# Shaping a nanobody against a polyketide cyclase

A leucine on one of the target's helices lies in the middle of the site, where several side chains from the binder's CDR2 meet it. The target is a polyketide cyclase from Micrococcales, possibly one domain of the full protein, and the binder is a 112-residue nanobody. Every structure here, and every statement about binding, comes from computation rather than measurement.

Target: MIHDDIVSQETYWEVASVPVVTQGRAVIDVPASTAWALLADYANDPLWRKGVTRMDQRPQGLVCDGAHVVEELRILGRTVVTQIELHDVQPGTSFAWRAIDGPGAHGTRAIIPLGSARCEIRTYREITLRGLDRLLHPVVSWSMARTERDDLRRAAALVAEHAASR

Starting nanobody: EVQLVESGGGLVQAGGSLRLSCVASGITIRSNIMAWYRQPPGNERDWVATILVSVTAYADSVKGRFTVSRDNAKNTLYLQMNSLEPEDTATYYCWDKTNNIWGQGTLVTVSS

Residues are numbered sequentially along each chain, not by an antibody convention. The central leucine is the target's L47, which forms a nonpolar patch with L38, P46 and L158. Beside it lie the target's E161, H162 and S165, while D41, R54 and R74 offer charged partners to the binder's CDR3 and framework.

Each mutant is built on, and compared with, the best design so far, called the reference. All changes are in the binder.

## 1. S31→L and V53→N

In CDR1, S31 hydrogen-bonds to the target's S165 and rests against R166. In CDR2, V53 lies against the target's E161 and S165.

Predicted affinity decreases sharply, and no reliable complex emerges. Leucine cannot make serine's side-chain hydrogen bonds, which may matter, but either change could be responsible.

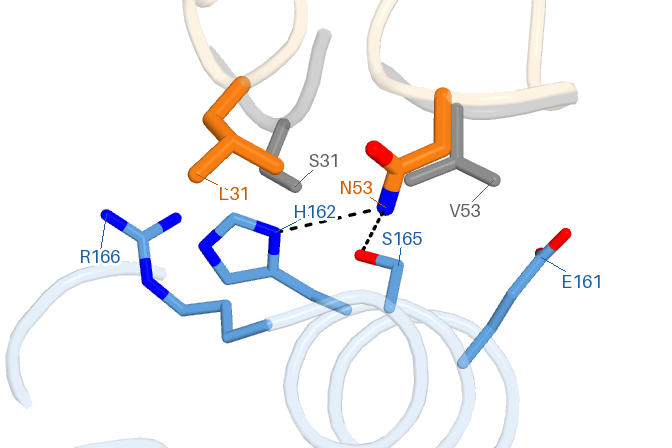
S31→L and V53→N near the target's E161, H162, S165 and R166, with old side chains gray, new ones orange and target residues blue. In every panel, a dashed line is a polar contact in that particular model; the text goes by what most predictions agree on, which may be fewer bonds.

## 2. V53→Y and A57→W

Two small CDR2 residues become aromatic: V53, beside the target's E161 and S165, and A57, which sits on its P46 and L47.

This mutant is predicted to bind far worse, with no dependable placement on the target. One or both rings may be too bulky.

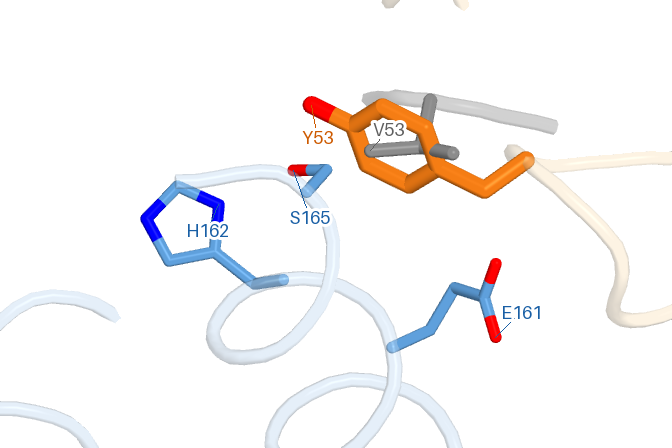
V53→Y beside the target's E161, H162 and S165.

## 3. Y58→S

Y58, at the end of CDR2, has no consistent contact with the target.

Predicted affinity increases, and the mutant becomes the reference. The serine only grazes the target's T53, so the contacts do not explain the gain.

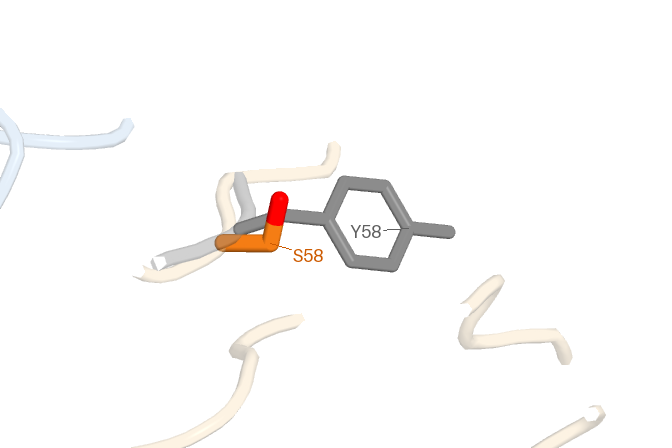
Y58→S, with no target residue near enough to be drawn.

## 4. L52→N

L52 in CDR2 nestles among the target's L38, L47, L158 and H162.

Predicted affinity is much lower, and the binder has no well-defined position. Asparagine is close to leucine in size but polar, so the likely cost is an amide placed among three leucines that cannot hydrogen-bond to it through their side chains.

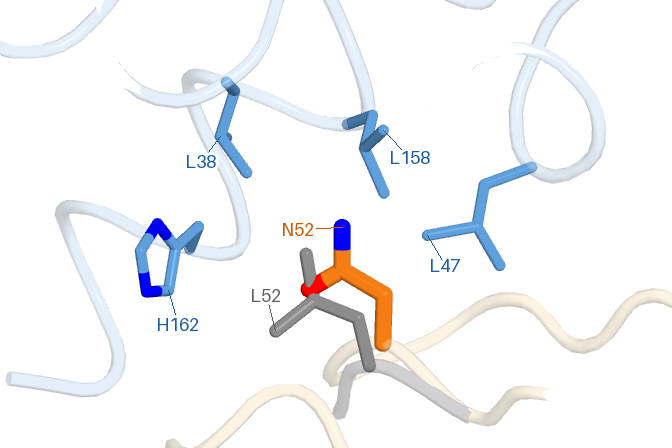
L52→N, overlaid on the reference pose, among the target's L38, L47, L158 and H162.

## 5. S31→K

In the current reference, S31 hydrogen-bonds to the target's S165 and, through its own backbone, to H162.

The mutant is predicted to bind worse. Lysine lies along the target's S165 and R166 and bonds to the backbone of R166, but the earlier hydrogen bonds are gone. A short polar side chain probably fits better, and a positive charge near arginine may add to the cost.

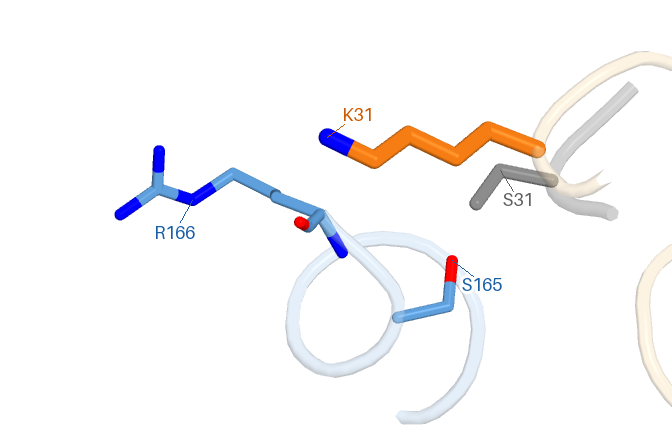
S31→K beside the target's S165 and R166.

## 6. L52→W and A57→Y

L52 occupies the pocket formed by the target's L38, L47, L158 and H162, and A57 touches P46 and L47 next door.

Predicted affinity decreases greatly, leaving no credible model of the complex. Crowding is plausible at either position. Both mutants with a ring at 57 have fared badly, though each carries a second change.

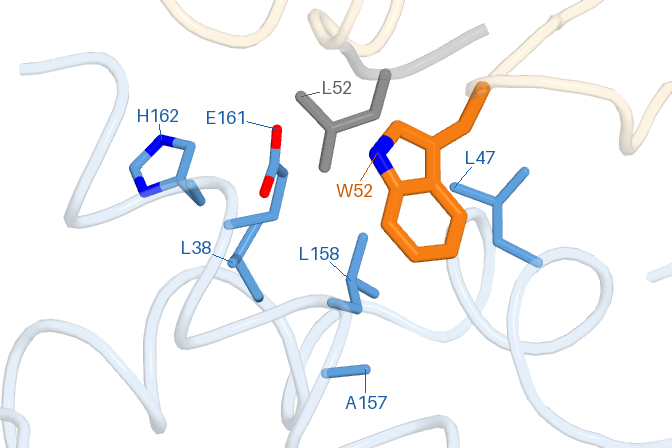
L52→W amid the target's L38, L47, L158, E161 and H162.

## 7. V53→N

This change now comes alone, replacing a valine that leans on the target's E161.

Predicted affinity is lower. Asparagine keeps that contact and adds a hydrogen bond to the target's S165. Farther away, however, the binder's W47 loses the target's R54, and the binder's D60 loses its salt bridge to R74. The nanobody may shift slightly, giving up more than the new bond returns.

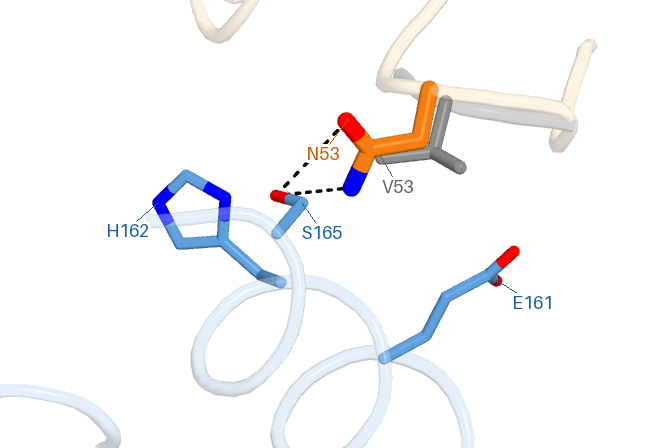
V53→N near the target's E161, H162 and S165.

## 8. I33→V and S58→R

I33 in CDR1 only brushes the target's L38 and N44, and S58 has a similarly faint contact with the target's T53.

The pair is predicted to bind much worse and yields no trustworthy complex. The new arginine might be repelled by the target's arginines, or isoleucine might help support the binder's loops. Neither idea is tested separately.

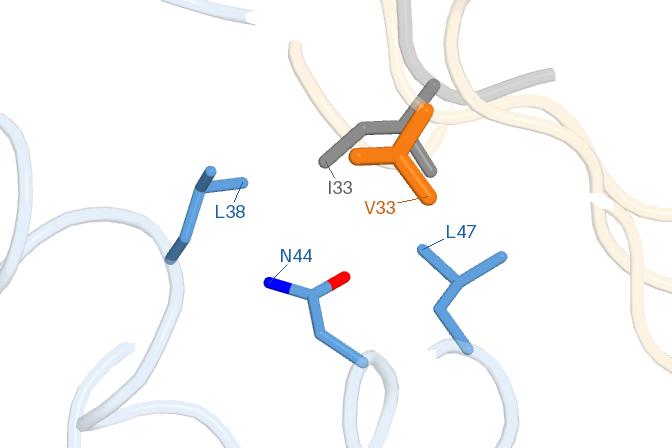
I33→V near the target's L38, N44 and L47.

## 9. L52→I and V53→L

Both CDR2 changes are conservative. L52 fills the target's leucine-lined pocket, and V53 touches its E161.

Predicted affinity decreases steeply, and the binder's placement becomes uncertain. Both side chains remain hydrophobic, so shape is the likelier problem. Isoleucine branches closer to the backbone than leucine and may fit the pocket poorly, although the longer residue at 53 could also interfere.

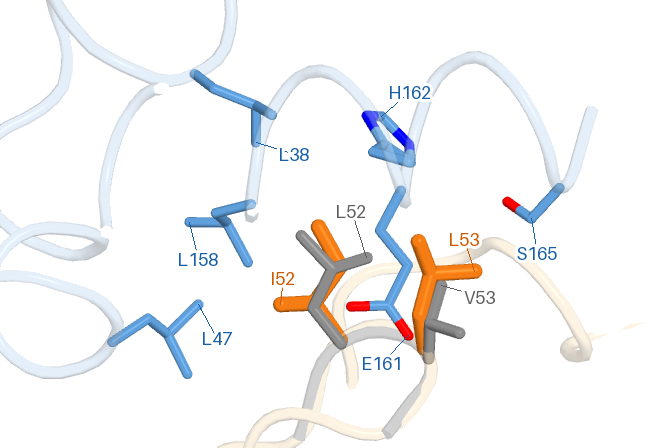
L52→I and V53→L, overlaid on the reference pose, with the target's L38, L47, L158, E161, H162 and S165.

## 10. I33→F and T56→K

I33 lightly touches the target's L38 and N44, while T56 in CDR2 just reaches its L47.

Predicted affinity is far lower, with no convincing bound arrangement. A light contact need not mean spare room: the ring may crowd the interface, or lysine may bring charge too near the nonpolar patch.

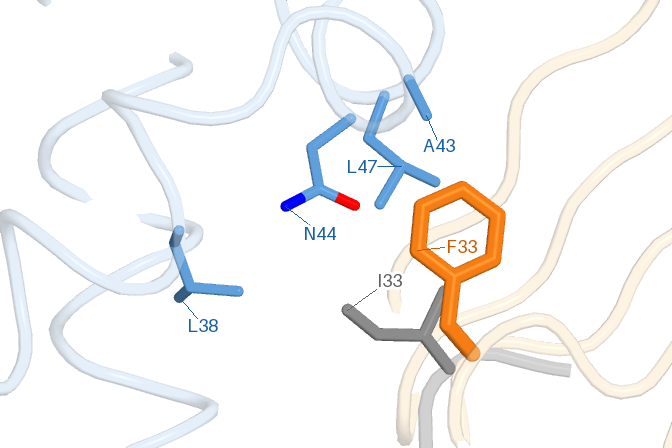
I33→F near the target's L38, A43, N44 and L47.

## 11. T50→I and V53→H

In CDR2, T50 rests on the target's L47 and V53 on its E161.

The mutant is predicted to bind better, and both changes enter the reference. Isoleucine still meets L47, now without a hydroxyl. Histidine lies against the target's E161 and H162 and hydrogen-bonds to H162 and S165, while the binder's A57 slips off L47. Each new side chain seems to match its surroundings, one nonpolar and one polar, but their contributions cannot be separated.

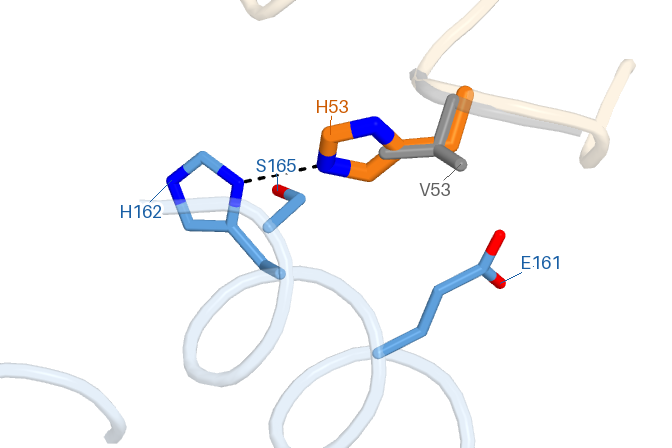
V53→H beside the target's E161, H162 and S165.

## 12. L52→A and K97→M

L52 contacts the target's L38, L47, L158 and H162. K97 in CDR3 forms a salt bridge with the target's D41 and touches A43.

Predicted affinity decreases by a wide margin, and no clear binding mode remains. Alanine would leave the pocket mostly empty, and methionine has no charge to pair with D41. Either loss might suffice.

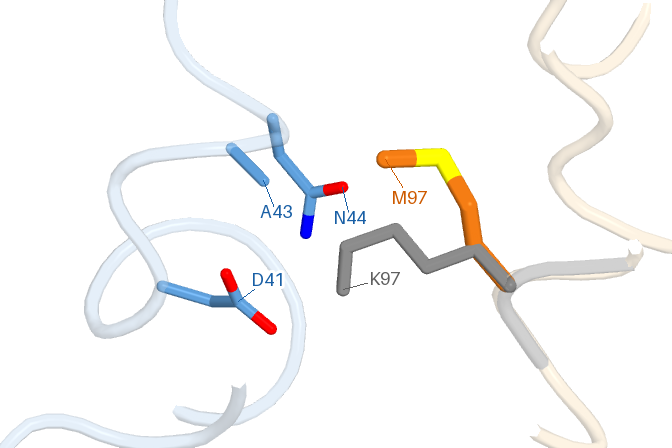
K97→M, overlaid on the reference pose, near the target's D41, A43 and N44.

## 13. S31→N and V55→A

S31 now only skims the target's H162 and S165. V55 in CDR2 sits against the target's L47 and L158.

Predicted affinity is higher, so both changes are carried forward. Asparagine touches the target's S165 and hydrogen-bonds to its backbone, while the binder's H53 gives up its own bond to S165. Alanine keeps L47 but loses L158. The restored CDR1 bond may be the benefit, though the smaller residue at 55 could also ease the fit.

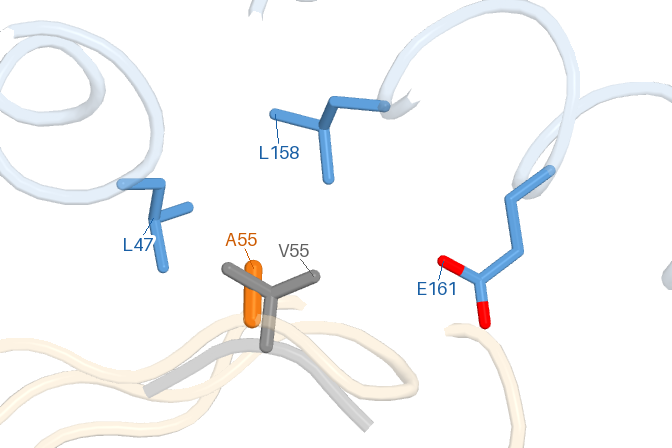
V55→A near the target's L47, L158 and E161.

## 14. I50→W and K97→Q

I50 lies on the target's L47, and K97 pairs with its D41 beside A43.

This combination is predicted to bind far worse, and the complex cannot be modelled reliably. Tryptophan may be too large for the space at L47, and glutamine cannot form the salt bridge. Once again, removal of the lysine comes with another suspect change.

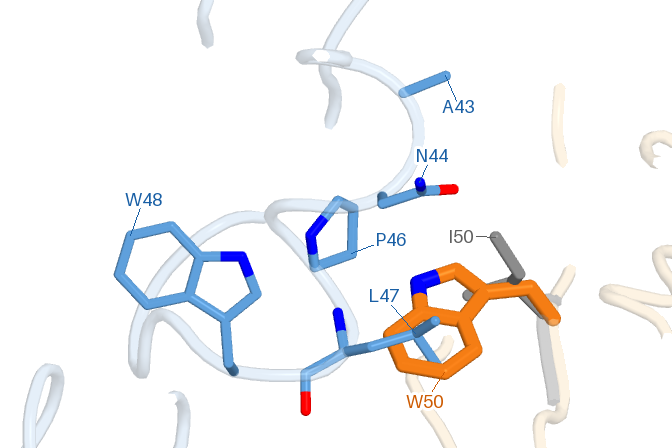
I50→W, overlaid on the reference pose, near the target's A43, N44, P46, L47 and W48.

## 15. I50→T and H53→G

I50, on the target's L47, reverts to threonine. H53, which touches the target's E161 and hydrogen-bonds to H162, loses its side chain.

Predicted affinity is much lower. Threonine still reaches L47, but glycine scarcely meets E161 and has no contact with H162. The binder's A55 also leaves L47, and a new bond from its N31 to the target's S165 does not compensate. The missing histidine is a likely cause, though the reversion may contribute.

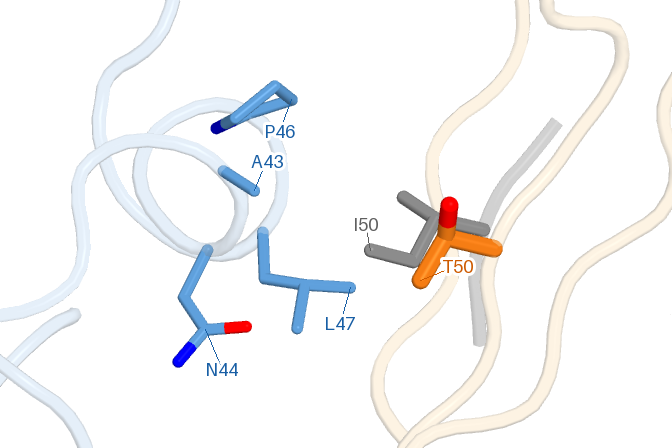
I50→T near the target's A43, N44, P46 and L47.

## 16. L52→Q and A57→G

L52 sits among the target's L38, L47, L158 and H162, and A57 now touches only its P46.

Predicted affinity decreases heavily. Glutamine reaches L47 and L158 and hydrogen-bonds to H162 but loses L38, and glycine hardly touches P46. The binder also loses the H53 bond to the target's H162, the S54 backbone bond to E161, and the W95 contact with Q60. As with asparagine, a polar group in this pocket seems to unsettle the interface.

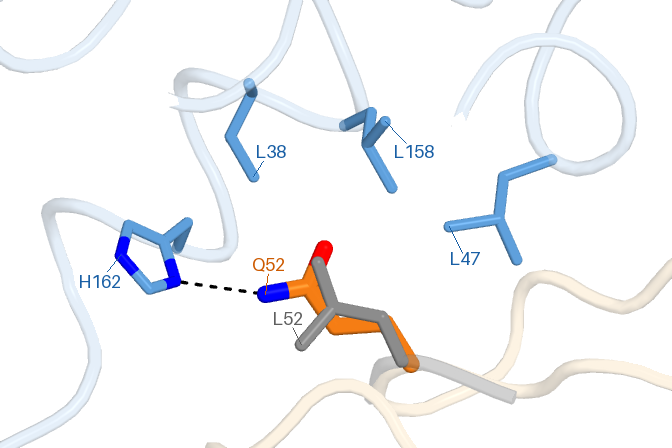
L52→Q among the target's L38, L47, L158 and H162.

## 17. L52→F and A57→G

A57, on the target's P46, again becomes glycine, while L52 in the four-residue pocket becomes aromatic.

Predicted affinity increases, and this mutant becomes the reference. Phenylalanine keeps all four pocket contacts, and glycine again just grazes P46. The binder's A55 regains the target's L158, and its N31 bonds to the side chain of S165 instead of the backbone.

This mutant differs from the previous one only at 52, so phenylalanine is clearly favored over glutamine, probably because it fills the pocket with nonpolar surface. Its advantage over leucine is less certain, since the glycine may help.

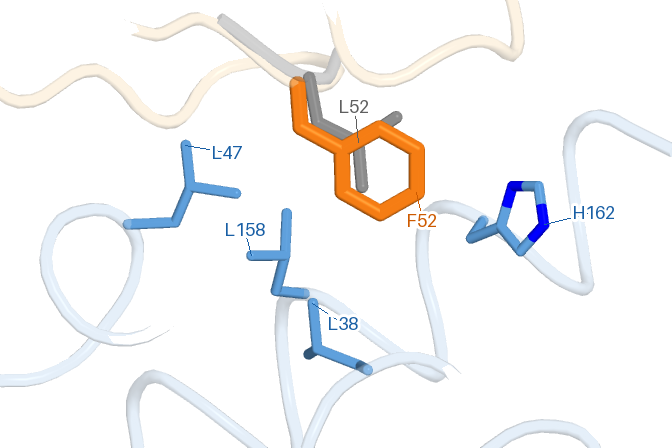
L52→F among the target's L38, L47, L158 and H162.

## 18. I50→P and W95→Y

I50 contacts the target's L47, and W95 in CDR3 lies against its Q60.

The mutant is predicted to bind much worse, with no settled position on the target. Proline may distort the strand leading into the CDR2 turn, and tyrosine offers Q60 a smaller ring. Their effects are not separated.

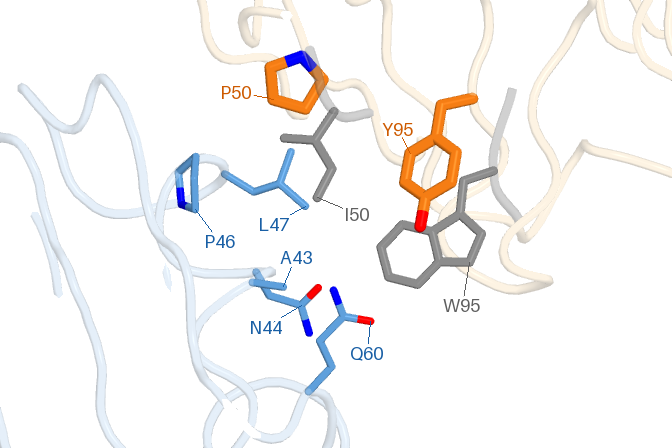
I50→P and W95→Y near the target's A43, N44, P46, L47 and Q60.

## What this target wants

The best design is mutant 17, which carries S31→N, T50→I, L52→F, V53→H, V55→A, A57→G and Y58→S. It is predicted to bind far better than the starting nanobody, and its interface is modelled with confidence.

Final nanobody: EVQLVESGGGLVQAGGSLRLSCVASGITIRNNIMAWYRQPPGNERDWVAIIFHSATGSADSVKGRFTVSRDNAKNTLYLQMNSLEPEDTATYYCWDKTNNIWGQGTLVTVSS

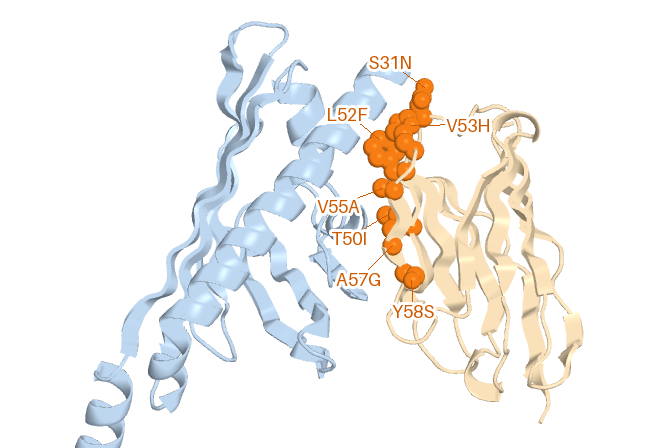
The final complex, with the target pale blue, the binder pale orange and side chains that differ from the start as orange spheres.

The predictions favor a nonpolar CDR2 core around the target's L47. Binder position 52 suits phenylalanine or leucine, flanked by isoleucine at 50 and small residues at 55 and 57. Along the target's E161, H162 and S165, they favor hydrogen-bonding side chains: asparagine at binder position 31, histidine at 53 and the original serine at 54.

Around this core, the best design keeps three salt bridges, from the binder's K97, D46 and D60 to the target's D41, R54 and R74 respectively. The binder's W47 covers the target's P46, T53 and R54, and its W95 meets Q60. None of these binder residues is tested alone.

The predictions argue most directly against polar amides at 52, lysine at 31, asparagine in place of valine at 53, and tyrosine in place of serine at 58. Paired changes also suggest avoiding tryptophan at 50 or 52, proline at 50, rings at 57, replacements for I33 and loss of the charge at 97.